Our target was a DUF1496 domain-containing protein from the bacterium Dickeya; DUF marks a domain whose function is not known.

Target sequence: MKIRAMVWWILILFPAVTWADYRECNIANGQVISCGPWFQGSAPILQNGEYRKCTIANGRVTFCATWYQGSTVVLKEGAYRECNIANGRVTFCGKWYQGKAVVNTLN

The site mixed several kinds of surface. A28, V32, I33, L46 and L75 offered nonpolar patches, with N29 and Q31 as polar neighbors. K76 and E77 brought charge, next to small G78 and A79. W96 added a broad aromatic face, and the chain's end, N104 to N107, formed another edge.

The binder was an antibody variable region, with a heavy chain (HC) and a light chain (LC), each numbered straight through from its first residue.

Starting antibody, HC then LC: VH: QVQLVQSGAEVKKPGASVKVSCKASGYTFSRHNLSWVRQAPGQGLEWMGWINKYVDDISYNQKLQGRVTMTTDTSTSTAYMELRSLRSDDTAVYYCARGNYLRPNLLVYWGQGTLVTVSS VL: DIVMTQSPDSLAVSLGERATINCKSSQSLLGSGSSVSFLTWYQQKPGQPPKLLIYWASKRESGVPDRFSGSGSGTDFTLTISSLQAEDVAVYYCQSFHEGPITFGQGTKLEIK

Modelled complex:
Amino acid sequence: MKIRAMVWWILILFPAVTWADYRECNIANGQVISCGPWFQGSAPILQNGEYRKCTIANGRVTFCATWYQGSTVVLKEGAYRECNIANGRVTFCGKWYQGKAVVNTLN
Amino acid sequence: QVQLVQSGAEVKKPGASVKVSCKASGYTFSRHNLSWVRQAPGQGLEWMGWINKYVDDISYNQKLQGRVTMTTDTSTSTAYMELRSLRSDDTAVYYCARGNYLRPNLLVYWGQGTLVTVSS
Amino acid sequence: DIVMTQSPDSLAVSLGERATINCKSSQSLLGSGSSVSFLTWYQQKPGQPPKLLIYWASKRESGVPDRFSGSGSGTDFTLTISSLQAEDVAVYYCQSFHEGPITFGQGTKLEIK
Repeated sequence: MKIRAMVWWILILFPAVTWADYRECNIANGQVISCGPWFQGSAPILQNGEYRKCTIANGRVTFCATWYQGSTVVLKEGAYRECNIANGRVTFCGKWYQGKAVVNTLN
Repeated sequence: QVQLVQSGAEVKKPGASVKVSCKASGYTFSRHNLSWVRQAPGQGLEWMGWINKYVDDISYNQKLQGRVTMTTDTSTSTAYMELRSLRSDDTAVYYCARGNYLRPNLLVYWGQGTLVTVSS
Repeated sequence: DIVMTQSPDSLAVSLGERATINCKSSQSLLGSGSSVSFLTWYQQKPGQPPKLLIYWASKRESGVPDRFSGSGSGTDFTLTISSLQAEDVAVYYCQSFHEGPITFGQGTKLEIK
């Protein structure tokens, strides 16, 4: 009785890598004027049309929680603005932002 | 290399509509603002609006009185600008131009322009 | 809306000489909490689309010759070409972007004398 060994090729499915380059940037008059090194920490990030609080390591998102509630800096009408977020969705945006914000700088 | 290639010249009658296309290549189309700017013969530049699908934001120049619609097709990397209820003073070269989400007002790349002539 | 006014409407300058173009905004373009003024200069050669030259009043875009310089702050701005070349024949536009739509100046036509 001859037993033929079946060689099973395991297909390793790599998850799709979403390119990102998150940095803390200085914003003046609603426009980015400079950016620092890769961001480390947590920030509200737009994911599939919804804002979520995400953990970022070396400028890349590693984990995202559920819907973000609060305020964050959003590009709206051509300028960065501080906007209120309810259930991951933008509800109201103020005047042009001045300060620091976490921005995906990937060109 | 970034390229913006627009549709060809058009001749229209007053009251008609025109839809100008702008096909993009050499960058991630969905991440960048795309502006439309027009220039009447012998005149200056007039900003018409922009579209940024990444943040779901469309903004129009209010002076166009709601006659303009900007759309995109991400599957073909093509933007469209439709201007309705054409008047003779809409005769112009229509440009698409790209900024980015960092500095969207800095129009670095421009299409070749599309002449739209409105005459009776 | 911000009104951008350029002067002169046209000028003629001899090759190798200095050309100076002024732009005035109806409101300050100085960024809050910043030394940056958000004024942009474009060059448009005959039969071509505009080309970005200068941003933030004084920063040259990549590939722009160093004979082009921008200066000014707040409401009064200047584009200077230190030694005019034949290829600099164009219409020059200033642009503002400050709480509202993008607005352009009316343009300044530069010719060889």

Everything in this talk, structures and rankings alike, was computed; no assay was run.

In the starting model, HC W50 lay against E77 and G78, and HC D57 hydrogen-bonded to the backbone of E77. HC Y101 reached the backbone of N104, T105 and L106, while HC L102 sat against V32 and T105. On the other chain, LC F38 covered A28, N29, Q31 and I33, LC F97 met G78 and W96, LC H98 hydrogen-bonded to N29, and LC E99 paired with R81. This was our first reference, and each trial was judged against the best design up to that point.

## Trial 1: HC Y101L and HC P104F

Y101L and P104F, both in CDR-H3, were made together, and the double mutant ranked lower than the reference. Y101 had been hydrogen-bonding to the backbone of N104, T105 and L106, and P104 had rested on G78. The variant's placement was too uncertain to read new contacts, so we could not say which mutation mattered. The starting design stayed the reference.

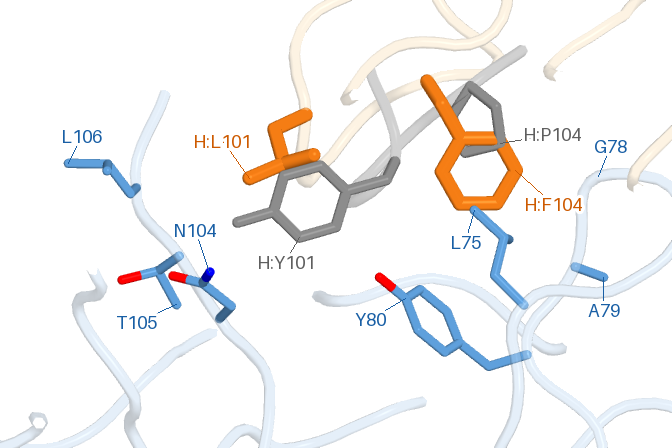
HC Y101L and P104F laid onto the earlier design's pose, with old side chains gray, new ones orange and target residues blue, including G78, N104, T105 and L106. Here and below, any dashes link polar atoms that lie close in one sampled model; the discussion ignores those that don't recur across predictions.

## Trial 2: HC R31N and LC G100R

With R31N in CDR-H1 and G100R in CDR-L3, the design scored below the reference. Neither position had done much before: R31 only grazed N104 and L106, and G100 only brushed W96. Again the model gave no dependable placement, so the contacts did not explain the drop. The reference was unchanged.

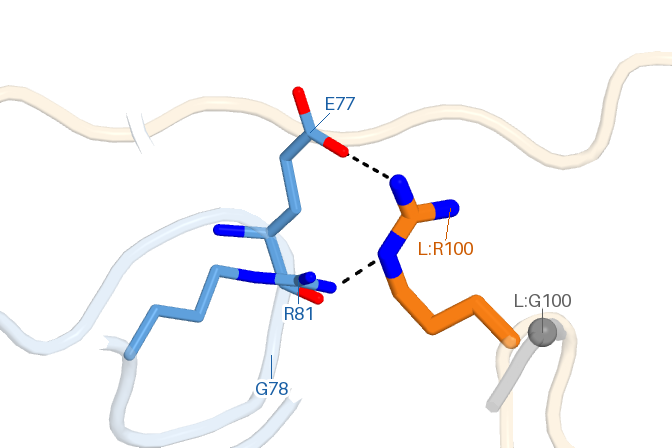
LC G100R, drawn with target residues E77, G78 and R81.

## Trial 3: HC H32Y

H32Y, a single mutation in CDR-H1, was predicted to strengthen binding. H32 had made only slight contact with N107. Y32 lay against N107 and hydrogen-bonded to it, perhaps because tyrosine offers both an aromatic ring and a polar hydroxyl. There were losses elsewhere, including the LC E99 salt bridge with R81, but the ranking still rose. H32Y was carried forward as the new reference.

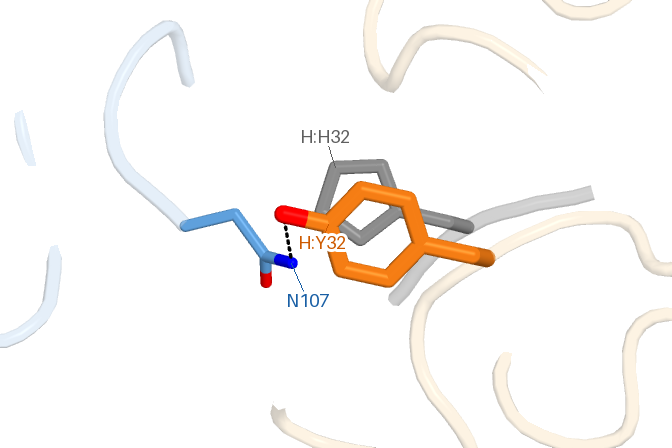
HC H32Y beside target residue N107.

## Trial 4: HC D56W and HC P104F

D56W in CDR-H2 joined P104F in CDR-H3, and the pair ranked far below the reference. D56 had held no steady contact with the target, whereas P104 sat on G78. The new side chains could not be placed with confidence, leaving the size of the fall unexplained and the blame unassigned. We kept the H32Y design.

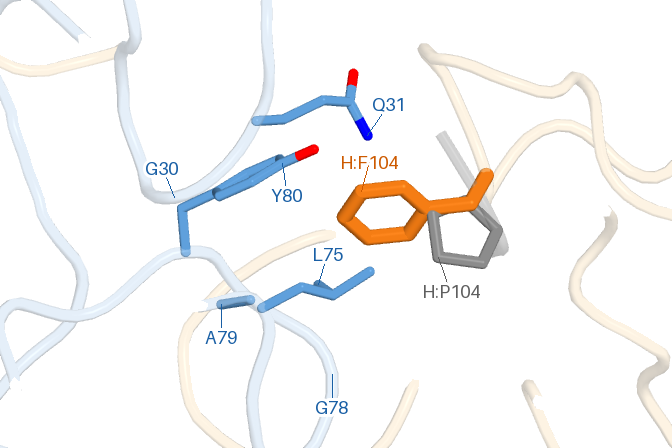
HC P104F, drawn with target residues Q31, L75, G78, A79 and Y80 among others.

## Trial 5: HC V55Y and HC Y101L

V55Y in CDR-H2 was combined with Y101L in CDR-H3, and the modelled interaction got stronger. V55 had touched L46; Y55 covered both L46 and L75, a nonpolar pair that plausibly suited a larger aromatic ring. Y101 gave up its hydrogen bond to the backbone of N104 and its contacts with L106 and N107, while L101 settled against T105. Nearby, HC R31 picked up N104. The two mutations were not separated, so they shared the credit, and both went into the new reference.

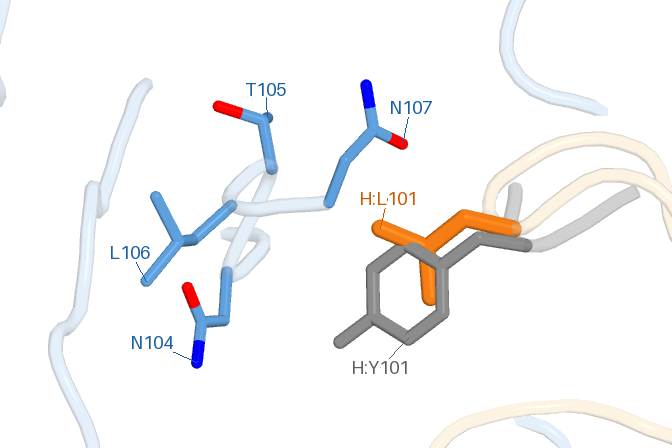
HC Y101L near target residues N104, T105, L106 and N107.

## Trial 6: HC D56W and LC F97Y

Adding D56W in CDR-H2 and F97Y in CDR-L3 was predicted to weaken binding by a large margin. D56 still had no steady partner, but F97 was well used, lying against G78, A79 and W96. No reliable placement emerged for either new residue, so the contacts could not divide the loss between them. The reference stood.

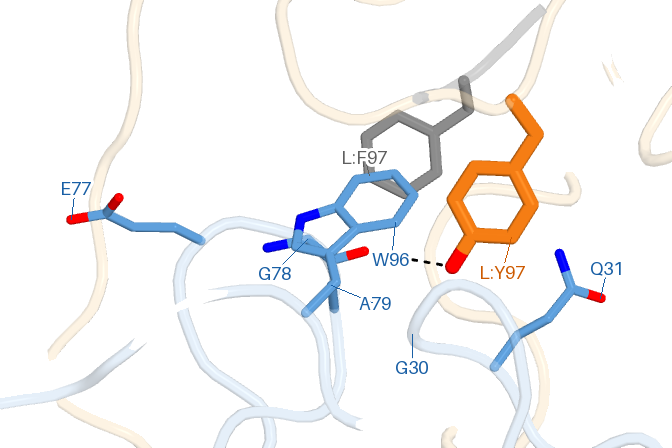
LC F97Y, with target residues Q31, G78, A79 and W96 among those drawn.

## Trial 7: HC L101G

L101G, alone in CDR-H3, scored below the reference. L101 had rested on T105; G101 did little more than graze N107. The likely reason was size, since glycine has no side chain to fill that space. HC R31 also lost its hydrogen bonds to the backbone of N104 and L106. New hydrogen bonds from HC Y54 to the backbone of L46, and from the LC S32 backbone to N29, did not make up the difference. L101 was retained.

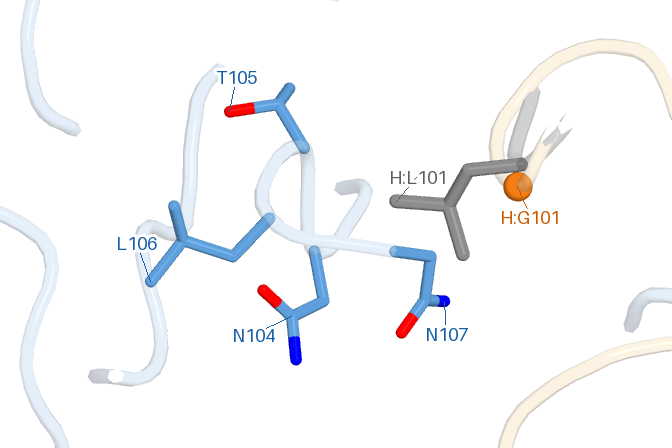
HC L101G near target residues N104, T105, L106 and N107.

## Trial 8: HC S59L and LC F97Y

S59L in CDR-H2 and F97Y in CDR-L3 together ranked lower. S59 had only skimmed E77, and L59 pressed against it more fully. Y97 gained hydrogen bonds, one from its side chain to the backbone of G78 and one from its own backbone to N29, but it no longer lay against G78 and A79. LC H98 also lost its hydrogen bond to N29. More contact at one position had not meant a better ranking, and the pair left the causes mixed. Neither mutation was kept.

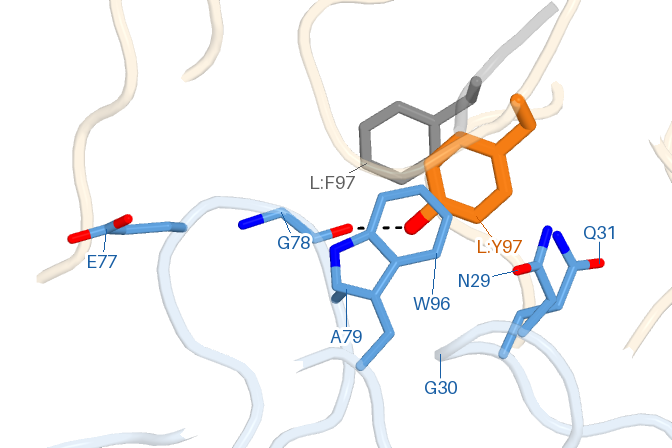
LC F97Y, drawn with target residues including N29, Q31, G78, A79 and W96.

## Trial 9: HC P104F

P104F, this time by itself in CDR-H3, was predicted to weaken binding. P104 had touched L75 and G78. F104 spread much further, over Q31, L75, G78, A79 and Y80. Meanwhile HC R31 came away from N104, HC W50 from E77 and HC Y54 from L46. One reading is that the bulky ring crowded its neighbors, costing more than it added. Proline remained in the reference.

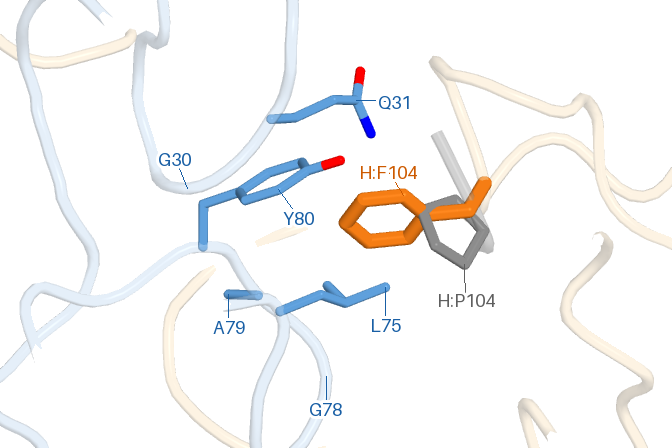
HC P104F over target residues Q31, L75, G78, A79 and Y80, with G30 also drawn.

## Trial 10: HC D57E and LC G31N

D57E in CDR-H2 and G31N in CDR-L1 dropped the design far below the reference. D57 had rested on K76 and hydrogen-bonded to the backbone of E77. E57 kept both contacts, but its longer acidic side chain also came close to E77, where like charges may have repelled. N31 gained hydrogen bonds to N29 and Q98, while HC L101 lost T105. The mutations were never tested apart, so that explanation stayed tentative. The reference did not move.

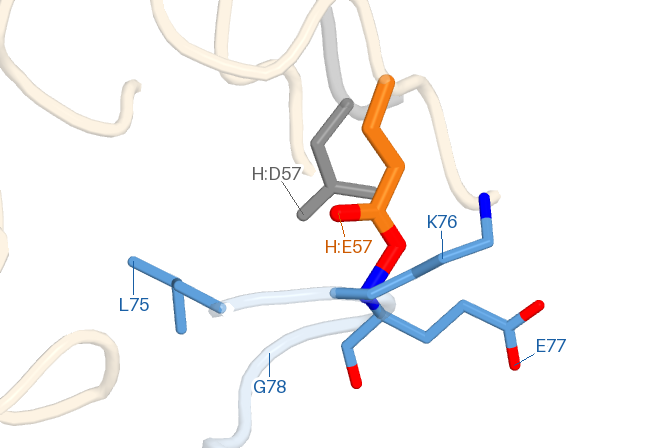
HC D57E near target residues L75, K76, E77 and G78.

## Trial 11: LC H98L

H98L, a single mutation in CDR-L3, ranked far lower. H98 had hydrogen-bonded to N29. L98 sat against N29 and W96 instead, but a leucine side chain cannot hydrogen-bond, which probably left polar N29 less well matched. A new hydrogen bond from the LC S32 backbone to N29 did not rescue the ranking. Histidine stayed.

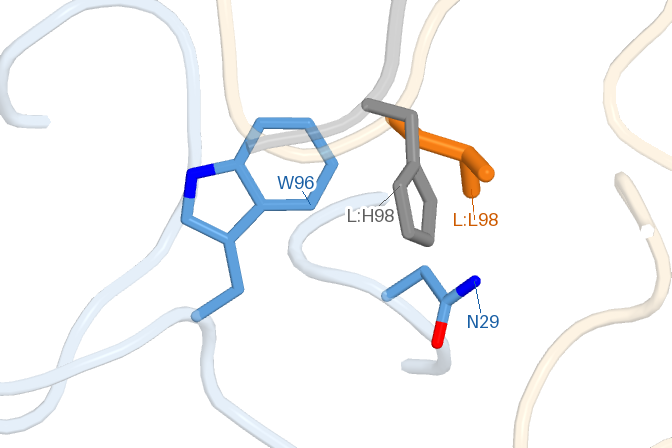
LC H98L beside target residues N29 and W96.

## Trial 12: HC N33T and LC H98Y

N33T in CDR-H1 came with H98Y in CDR-L3, and this design scored above the reference. N33 had brushed L75 and G78; T33 brushed only L75. Y98 kept the hydrogen bond to N29 and also lay against it, in keeping with a side chain that is both polar and aromatic. The backbones of LC S32 and LC F97 added hydrogen bonds to N29 and Q31. How much N33T contributed was unknown. Both mutations entered the new reference.

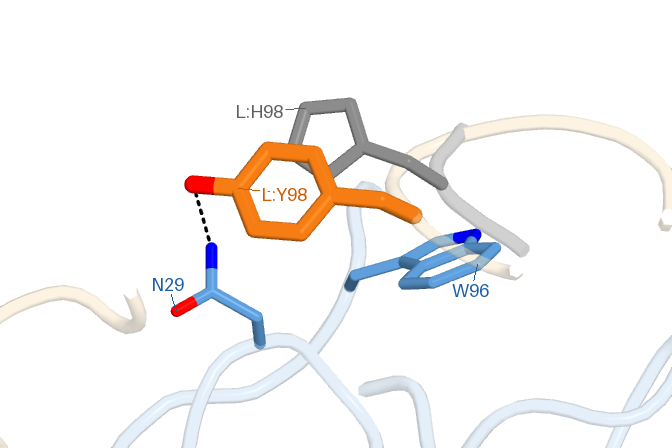
LC H98Y beside target residues N29 and W96.

## Trial 13: HC S59L

S59L, now alone in CDR-H2, was predicted to weaken binding. Serine and leucine both rested on E77, so the listed contact barely changed, although HC P104 lost G78. A nonpolar side chain may simply have been a poorer neighbor for charged E77. We went on with serine.

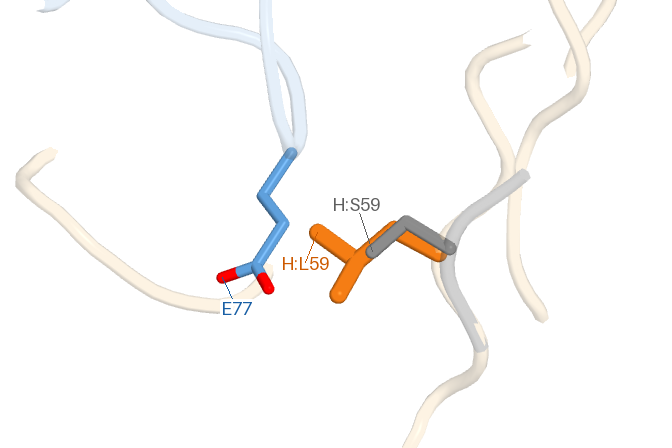
HC S59L beside target residue E77.

## Trial 14: LC F97Y

F97Y, tested singly in CDR-L3, left the modelled interaction weaker. F97 had covered Q31, G78, A79 and W96. Y97 hydrogen-bonded to the backbone of G78 but lost its packing against G78 and A79. The added hydroxyl perhaps suited this closely packed spot less than a plain ring. HC W50 also lost E77, and HC P104 lost G78. Phenylalanine was kept.

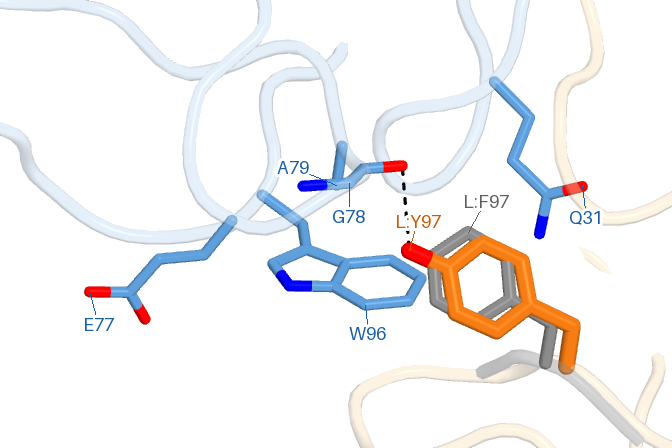
LC F97Y with target residues Q31, E77, G78, A79 and W96.

## Trial 15: HC R31Y

R31Y, a lone mutation in CDR-H1, ranked higher than the reference. R31 had hydrogen-bonded to the backbone of N104 and L106. Y31 gave those up and lay against L106, where an aromatic ring plausibly suited the nonpolar side chain better. HC Y32 joined it on L106, HC Y54 hydrogen-bonded to the backbone of L46, and HC P104 reached L75. R31Y was adopted.

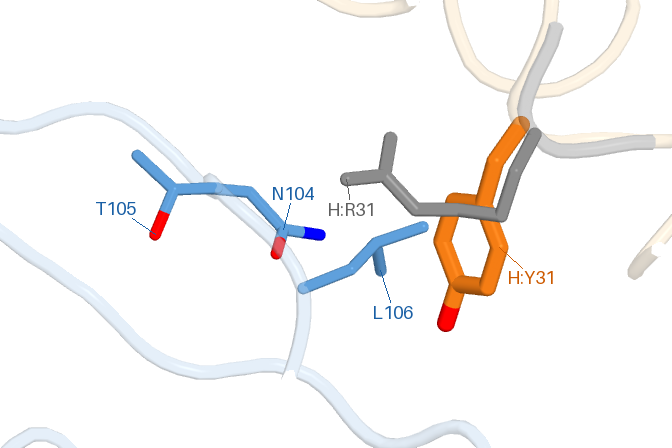
HC R31Y near target residues N104, T105 and L106.

## Where the design ended up

The design from trial 15 was the overall best, and it ranked far above the starting antibody. It carried R31Y, H32Y, N33T, V55Y and Y101L in HC, and H98Y in LC.

Final antibody, HC then LC: VH: QVQLVQSGAEVKKPGASVKVSCKASGYTFSYYTLSWVRQAPGQGLEWMGWINKYYDDISYNQKLQGRVTMTTDTSTSTAYMELRSLRSDDTAVYYCARGNLLRPNLLVYWGQGTLVTVSS VL: DIVMTQSPDSLAVSLGERATINCKSSQSLLGSGSSVSFLTWYQQKPGQPPKLLIYWASKRESGVPDRFSGSGSGTDFTLTISSLQAEDVAVYYCQSFYEGPITFGQGTKLEIK

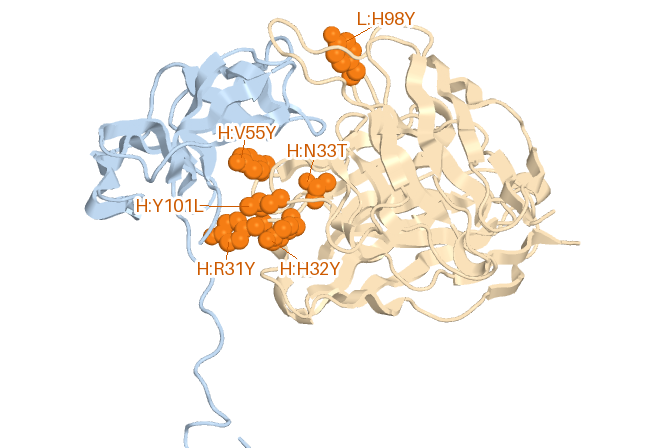
The whole final complex, with the target pale blue, the binder pale orange, and side chains that differ from the start shown as orange spheres.

## What this target wants from a binder

At the chain's end, the predictions favored tyrosine at HC 31 and 32, with both rings on L106 in the final model. HC 101 needed a real side chain: leucine was carried forward, and glycine ranked lower.

Over L46 and L75, tyrosine at HC 55 looked favorable, though it arrived with Y101L. HC P104 was best left alone: phenylalanine ranked lower by itself, despite touching more of the target.

Around K76 and E77, the predictions favored keeping D57 and S59 in HC. Leucine at 59 ranked lower alone; the case against glutamate at 57 was less certain, because G31N came with it. Tryptophan at HC 56 appeared only in pairs that fell far, so it is a caution, not a proven fault.

On the LC side, F97 was favored over tyrosine against G78, A79 and W96. At LC 98, the predictions favored a side chain that can hydrogen-bond to N29: leucine fell far, while tyrosine rose in company with N33T.

The broader lesson was to match each patch's character, and not to assume that more contact means a better predicted binder.